A lysine sat in the middle of this site, on a helix, with an arginine next to it and a tryptophan one turn away. It belonged to our target, the transcription regulator BetR N-terminal domain-containing protein from Microbacterium, and facing it was a nanobody of 121 residues.

Here is the target: MQTEAYGFHMNTTIEVATRIKAAIETAERTPTWVGRKAAIALTTLNRKLDGGADFTVGEVHRIAVALRVPTASLLPDDFFEQAVA

And here is the starting nanobody: QVQLQESGGGLVQPGGSLRLSCAASGRIFSDDDMSWFRQAPGKEREFVATAHWSNGYVFYADSVQGRFTVSRDNAKNTVYLQMNSLKPEDTAVYYCAIDRYSSTSDEPDYWGQGTQVTVSS

Computed backbone of the complex, before any changes:
């Protein structure tokens, strides 16, 4: 029996990165621009965009503000099934 | 064409306070982001704070969170940086910058000339 938390974490990492990458492209921006506006070091941002680590909730929010998209659009549906503890 | 003028820099003792101002002239749009950066000798320019227009959100670098406050007076086209509890590592030239949202540049669209802040006993 696979732990749901571990599997969820890995899938979430990739899906968030994919959504952020798509949002950057749709806004016609670059990772450099986003890193500057969201106060995320470019090397860290690129690593997370490639799925190497999770974005923090704060990072997702700052990216969403910079790109002028809803924060929810950068998160998988799983984040919203139960609006948190 | 936009010109930015920083002011308010100076010499201050550790624990002291300064308030920087950045006045903008020329065409300023309501959705321009106004930000503060700083550059210490021998270091790369680093982000300090930004005031995003679209929903009033402000960001701070971790190193200044809780000590610095950014604010904006759109009627005067001016952004402020209130710096409290200053430390020697805050010593730098502080720059104001404007990012137009419509610009696709990887750099802010306009920069000020900078104002020196020196924190030493």

Every structure and binding outcome here was predicted by a computer model judging the interface, and none was measured. Residues are numbered sequentially along each chain, without an antibody numbering scheme.

That lysine was Lys37. At the start, it formed salt bridges with the binder's Asp33 in CDR1 and Asp99 in CDR3, and Asp99 also paired with the target's Arg36. The aromatic side chains of CDR2 gathered around the target's Val65, while CDR3 ran past its Arg29, Thr30 and Trp33. A script chose the replacements, making each trial from the running best.

Trial 1 was F59Y, in CDR2, and it ranked about the same as the start. The phenylalanine had rested against the target's Lys37, Ala38, Arg62 and Val65. Tyrosine kept Arg62 and otherwise traded those neighbours for Ala39. Elsewhere, the binder's His52 lost touch with Val65, and its Asp31 settled against the target's Arg68. The added hydroxyl seemed to rearrange contacts for no net benefit, so the starting design stayed.

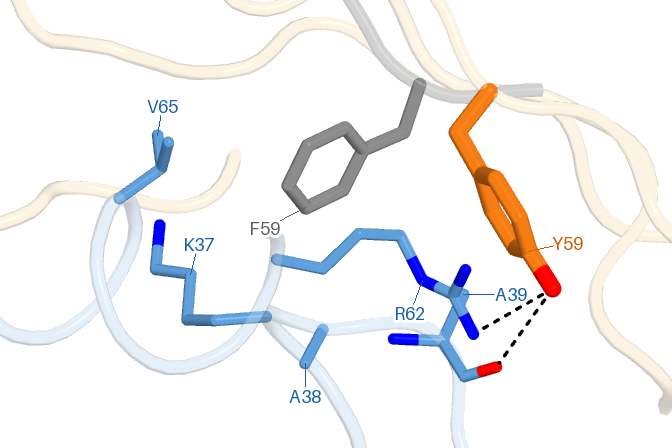
F59Y, with the old side chain in gray, the new one in orange, and target residues Lys37, Ala38, Ala39, Arg62 and Val65 in blue. Here and below, any dashes link polar atoms that lie close in one sampled model; the text counts only contacts that most of the models share.

Trial 2 combined D33T, S102H and D106P, and predicted affinity was lower. The binder's Asp33 had paired with the target's Lys37, while Ser102 in CDR3 had only grazed Arg29. Asp106, further along that loop, had hydrogen-bonded to the target's Thr30 and, through backbone, to Arg36. The variant could not be placed reliably. Lost negative charge or a loop constrained by proline could each have contributed.

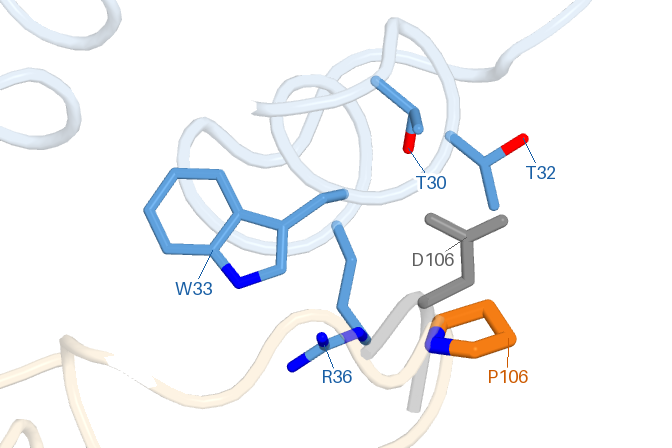
D106P beside target residues Thr30, Thr32, Trp33 and Arg36.

In trial 3, D106W alone ranked worse. The aspartate had fitted against the target's Thr30 and Thr32, where a small hydrogen-bond acceptor is a natural partner. With no dependable pose for the tryptophan variant, we can only infer that a bulky ring suited this polar spot less well.

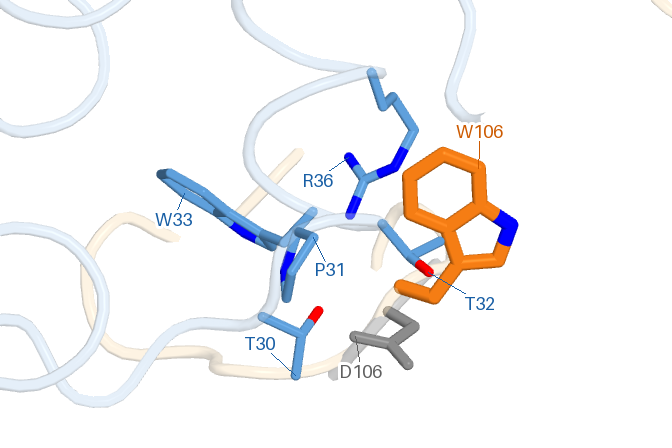
D106W laid onto the earlier design's pose, with target residues Thr30, Pro31, Thr32, Trp33 and Arg36.

Trial 4, E107D, left predicted affinity essentially unchanged. This CDR3 residue brushed the target's Arg36 both before and after. Shortening a peripheral side chain while keeping its charge apparently mattered little, and the starting design remained the running best.

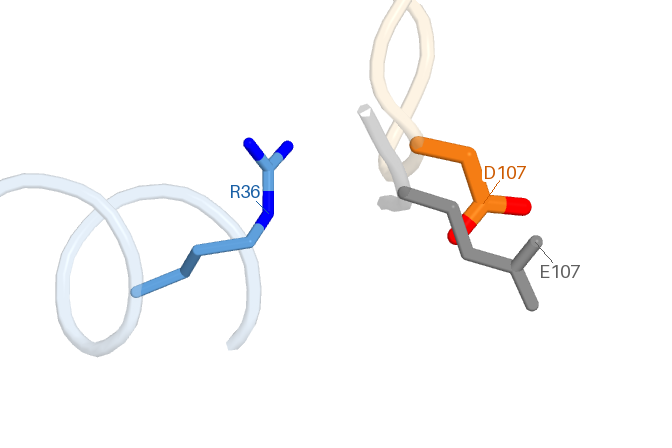
E107D near the target's Arg36.

Trial 5, H52F in CDR2, was predicted to strengthen binding. Histidine had lain against the target's Lys37 and Val65 and made a hydrogen bond to the Lys37 backbone. Phenylalanine gave up that bond, kept both neighbours and also reached Ala66. Think about that surface: a valine, an alanine and the hydrocarbon stem of a lysine. Covering it with a nonpolar ring was probably worth more than the hydrogen bond. This design became the running best.

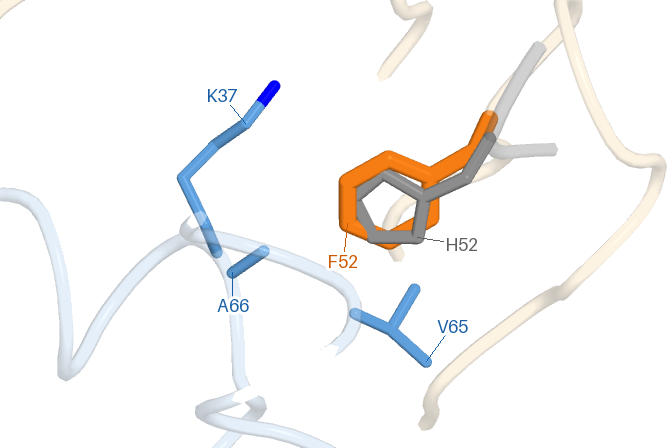
H52F among target residues Lys37, Val65 and Ala66.

Trial 6 brought F29S, T104F and S105Q together, and the design ranked better. Binder position 29, in CDR1, had no lasting contact with the target in either form. In CDR3, Ser105 had skimmed the target's Trp33 and Arg36, and glutamine skimmed only Trp33. The visible change was at position 104, where threonine had hardly reached the target's Arg29 and phenylalanine lay against both Glu28 and Arg29. Long charged side chains offer carbon surface to a ring, so that was a plausible source of the gain, though no variant isolated it. All three replacements were carried forward with Phe52.

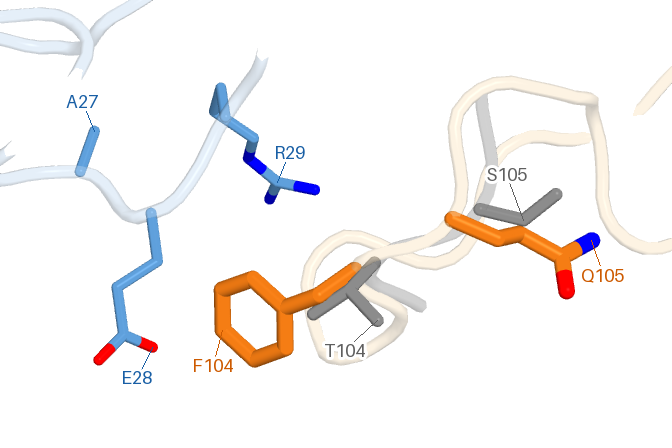
T104F and S105Q, with target residues Ala27, Glu28 and Arg29.

With D31E, F59R and Y101F in trial 7, predicted affinity was far lower. The binder's Asp31, in CDR1, had held the target's Arg68 by a salt bridge and a backbone hydrogen bond. Phe59 had covered the target's Ala38, Arg62 and Val65, and Tyr101 in CDR3 had leaned on Arg68, with a backbone hydrogen bond to Arg29. No trustworthy pose emerged. A new arginine facing Arg62 might have been repelled, but its effect could not be separated from the others.

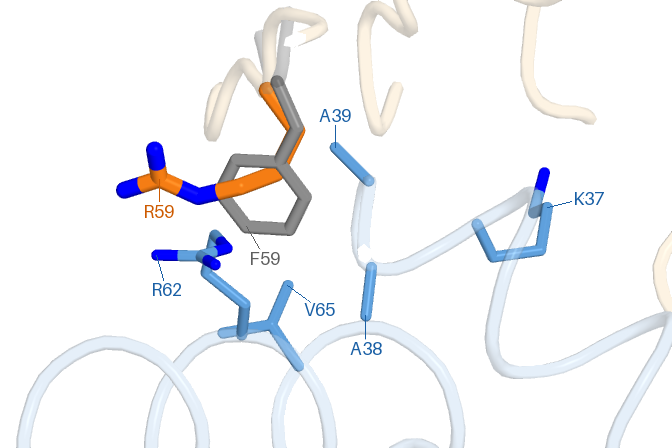
F59R with target residues Lys37, Ala38, Ala39, Arg62 and Val65.

Trial 8 was T50E, in CDR2, and the ranking hardly moved. Threonine had made only glancing contact with the target's Arg36 and Lys37. Glutamate lay against Lys37 and formed a salt bridge with it, while the binder's Ser103 lost a backbone hydrogen bond to the target's Arg29. Perhaps gain and loss cancelled, or perhaps a lysine already served by aspartates had little more to offer. Thr50 stayed.

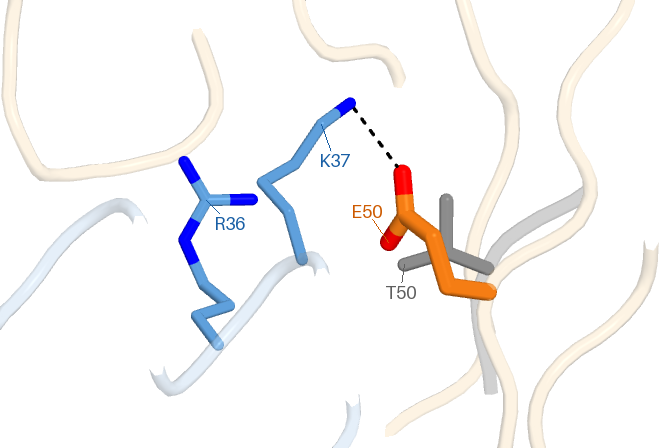
T50E next to the target's Arg36 and Lys37.

Trial 9 made F59W, Y101W and Q105L, and it ranked far worse. At binder position 59, tryptophan left the target's Ala38, Arg62 and Val65 and touched only Ala39. At 101, tryptophan kept the tyrosine's contacts, adding packing against the target's Trp33 and a hydrogen bond to its Ala66 backbone. Leu105 remained at the fringe. Backbone hydrogen bonds shifted elsewhere, and the binder's Phe52 lost Ala66. Notice that new contacts did not ensure a better prediction. The disturbed CDR2 packing was a reasonable suspect, although the replacements were judged only as a group.

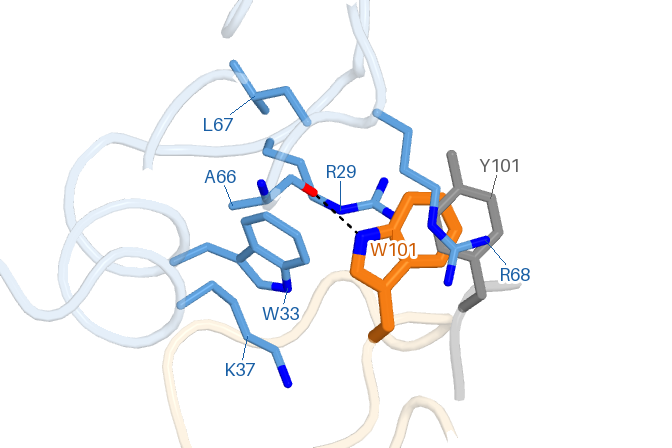
Y101W with target residues Arg29, Trp33, Lys37, Ala66, Leu67 and Arg68.

In trial 10, D31N, D33V and F59W were predicted to weaken binding greatly. The CDR1 replacements removed the charges that had paired with the target's Arg68 and Lys37, and tryptophan again replaced the ring lying over Ala38, Arg62 and Val65. The model gave no reliable arrangement, so lost salt bridges and poor fit both remained possible explanations.

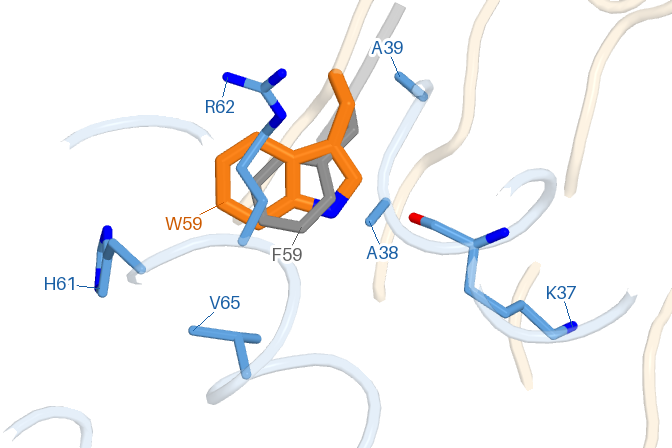
F59W amid target residues Lys37, Ala38, Ala39, His61, Arg62 and Val65.

Trial 11 joined D33Y, S54R and Y101H, and ranked far below the running best. It took away the acid by which binder position 33 had held the target's Lys37. It also put a positive charge in CDR2 where serine had grazed the target's Arg68, and changed the ring resting on that same arginine. The complex was too uncertain to read, but a shift toward positive charge plausibly suited this basic site poorly.

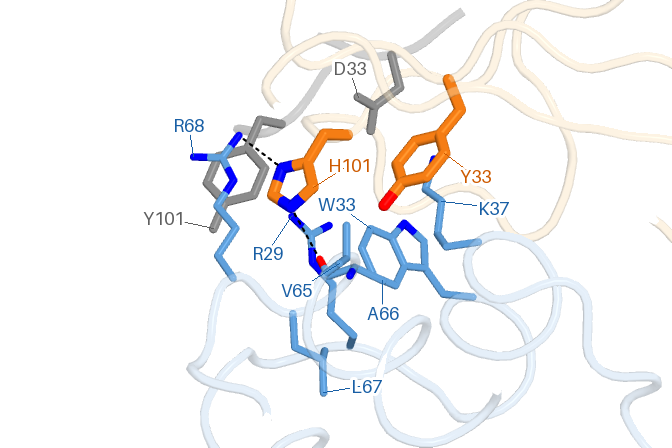
Y101H and D33Y, with target residues including Arg29, Trp33, Lys37 and Arg68.

For trial 12, F104W, predicted affinity was lower. Phenylalanine had spanned the target's Glu28 and Arg29, whereas tryptophan kept only Glu28. The larger ring seemed to fit this target loop less well, which suggested that the contact with Arg29 was useful.

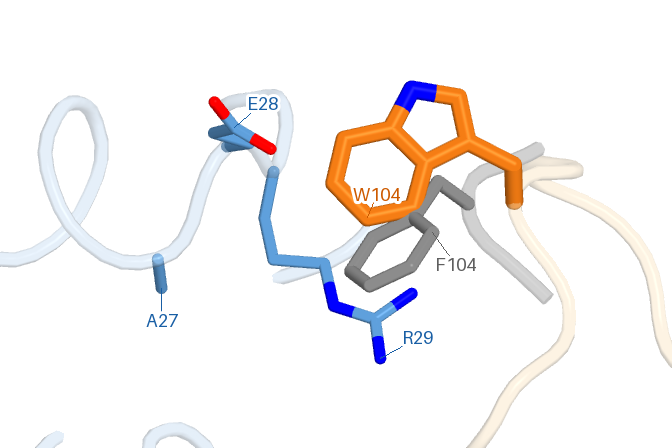
F104W beside target residues Ala27, Glu28 and Arg29.

Trial 13, Y101G, ranked about level with the running best. Tyrosine had rested on the target's Arg68 and made a backbone hydrogen bond to Arg29, while glycine merely brushed Arg29. The contacts did not explain why losing a whole ring cost so little. Tyr101 was retained, but its side chain looked dispensable.

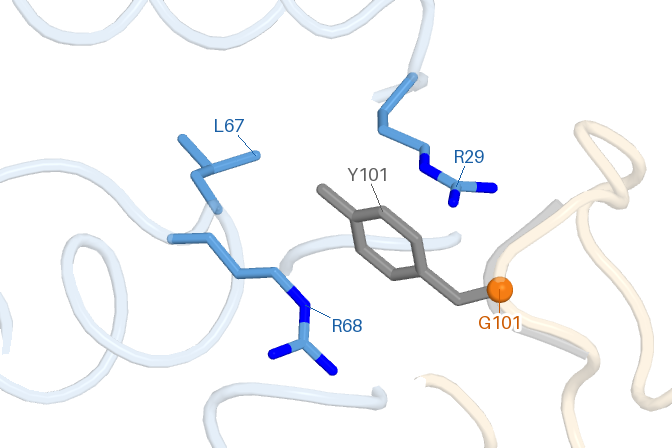
Y101G with target residues Arg29, Leu67 and Arg68.

Trial 14 took D33Y by itself, and predicted affinity was far lower. The aspartate had nestled against the target's Lys37 in a salt bridge, and the tyrosine variant found no convincing pose. Lost charge, added bulk or both could have been responsible. This replacement alone was enough for a large drop like that of trial 11, and the combinations carrying threonine or valine here had also ranked worse, consistent with a need for the acid.

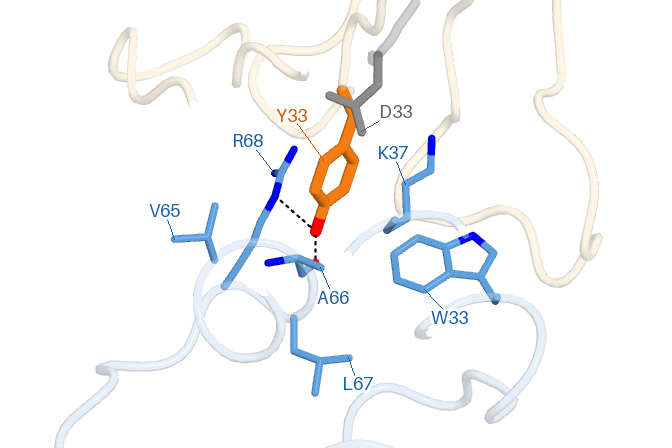
D33Y with target residues Trp33, Lys37, Val65, Ala66, Leu67 and Arg68.

Trial 15 was S35E, in CDR1, and it ranked far better. Serine had scarcely reached the target's Arg36, but the longer glutamate formed salt bridges with both Arg36 and Lys37. Around it, the binder's Thr50 gained packing and a hydrogen bond with Lys37, and Asp99 gained a hydrogen bond to the target's Trp33. The binder's Asp31 and Ser103 lost their backbone hydrogen bonds to Arg68 and Arg29, respectively. Compare the glutamate of trial 8, which had paired with Lys37 alone: the likely advantage here was a position from which one acid could engage both basic neighbours. Glu35 joined the running best.

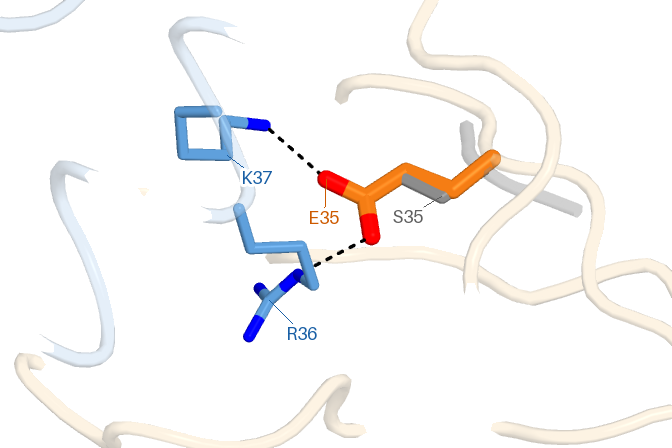
S35E next to the target's Arg36 and Lys37.

Trial 16, D106G, was predicted to weaken binding. Glycine preserved the backbone hydrogen bond to the target's Arg36, but lost the hydrogen bond to Thr30 and the packing against Thr30 and Thr32. The binder's Thr50 also lost its hydrogen bond to Lys37. Since tryptophan here had ranked worse too, aspartate's particular size and polarity probably mattered, and it was kept.

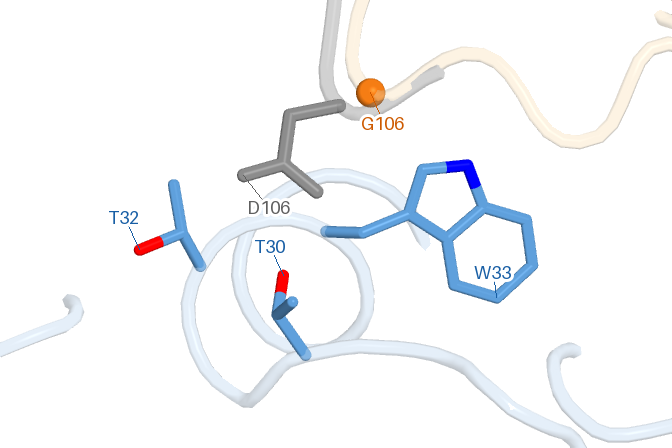
D106G beside target residues Thr30, Thr32 and Trp33.

So the overall best was the design from trial 15, carrying F29S, S35E, H52F, T104F and S105Q. It ranked far better than the start, and its interface was predicted with confidence.

Here is its sequence: QVQLQESGGGLVQPGGSLRLSCAASGRISSDDDMEWFRQAPGKEREFVATAFWSNGYVFYADSVQGRFTVSRDNAKNTVYLQMNSLKPEDTAVYYCAIDRYSSFQDEPDYWGQGTQVTVSS

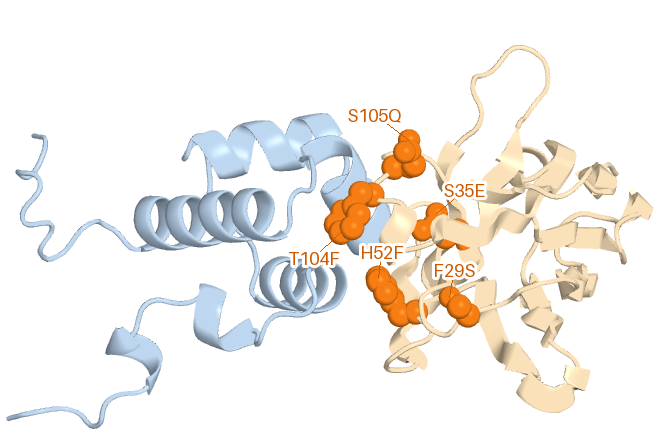
The whole final complex, with the target in pale blue, the binder in pale orange and the side chains that differ from the start as orange spheres.

What, then, did this target want from a binder? Above all, the predictions favored well-placed acids around its Arg36 and Lys37, supplied by the binder's Asp33, Glu35 and Asp99, although Asp99 was never varied. They favored aspartate at binder position 106, against the target's threonines. They favored nonpolar rings of moderate size too: Phe52 and Phe59 around the target's Val65, and Phe104 against its Arg29. The binder's Asp31 kept a salt bridge to Arg68, but was never tested alone.

The things to avoid, by these predictions, were replacing the binder's Asp33 or Asp106, enlarging Phe104 to tryptophan and, less certainly, putting tryptophan or arginine at position 59. Position 101 tolerated glycine, position 107 took a shorter acid, and an extra acid at 50 brought no clear gain. Added negative charge raised predicted affinity where it reached the arginine and the lysine together.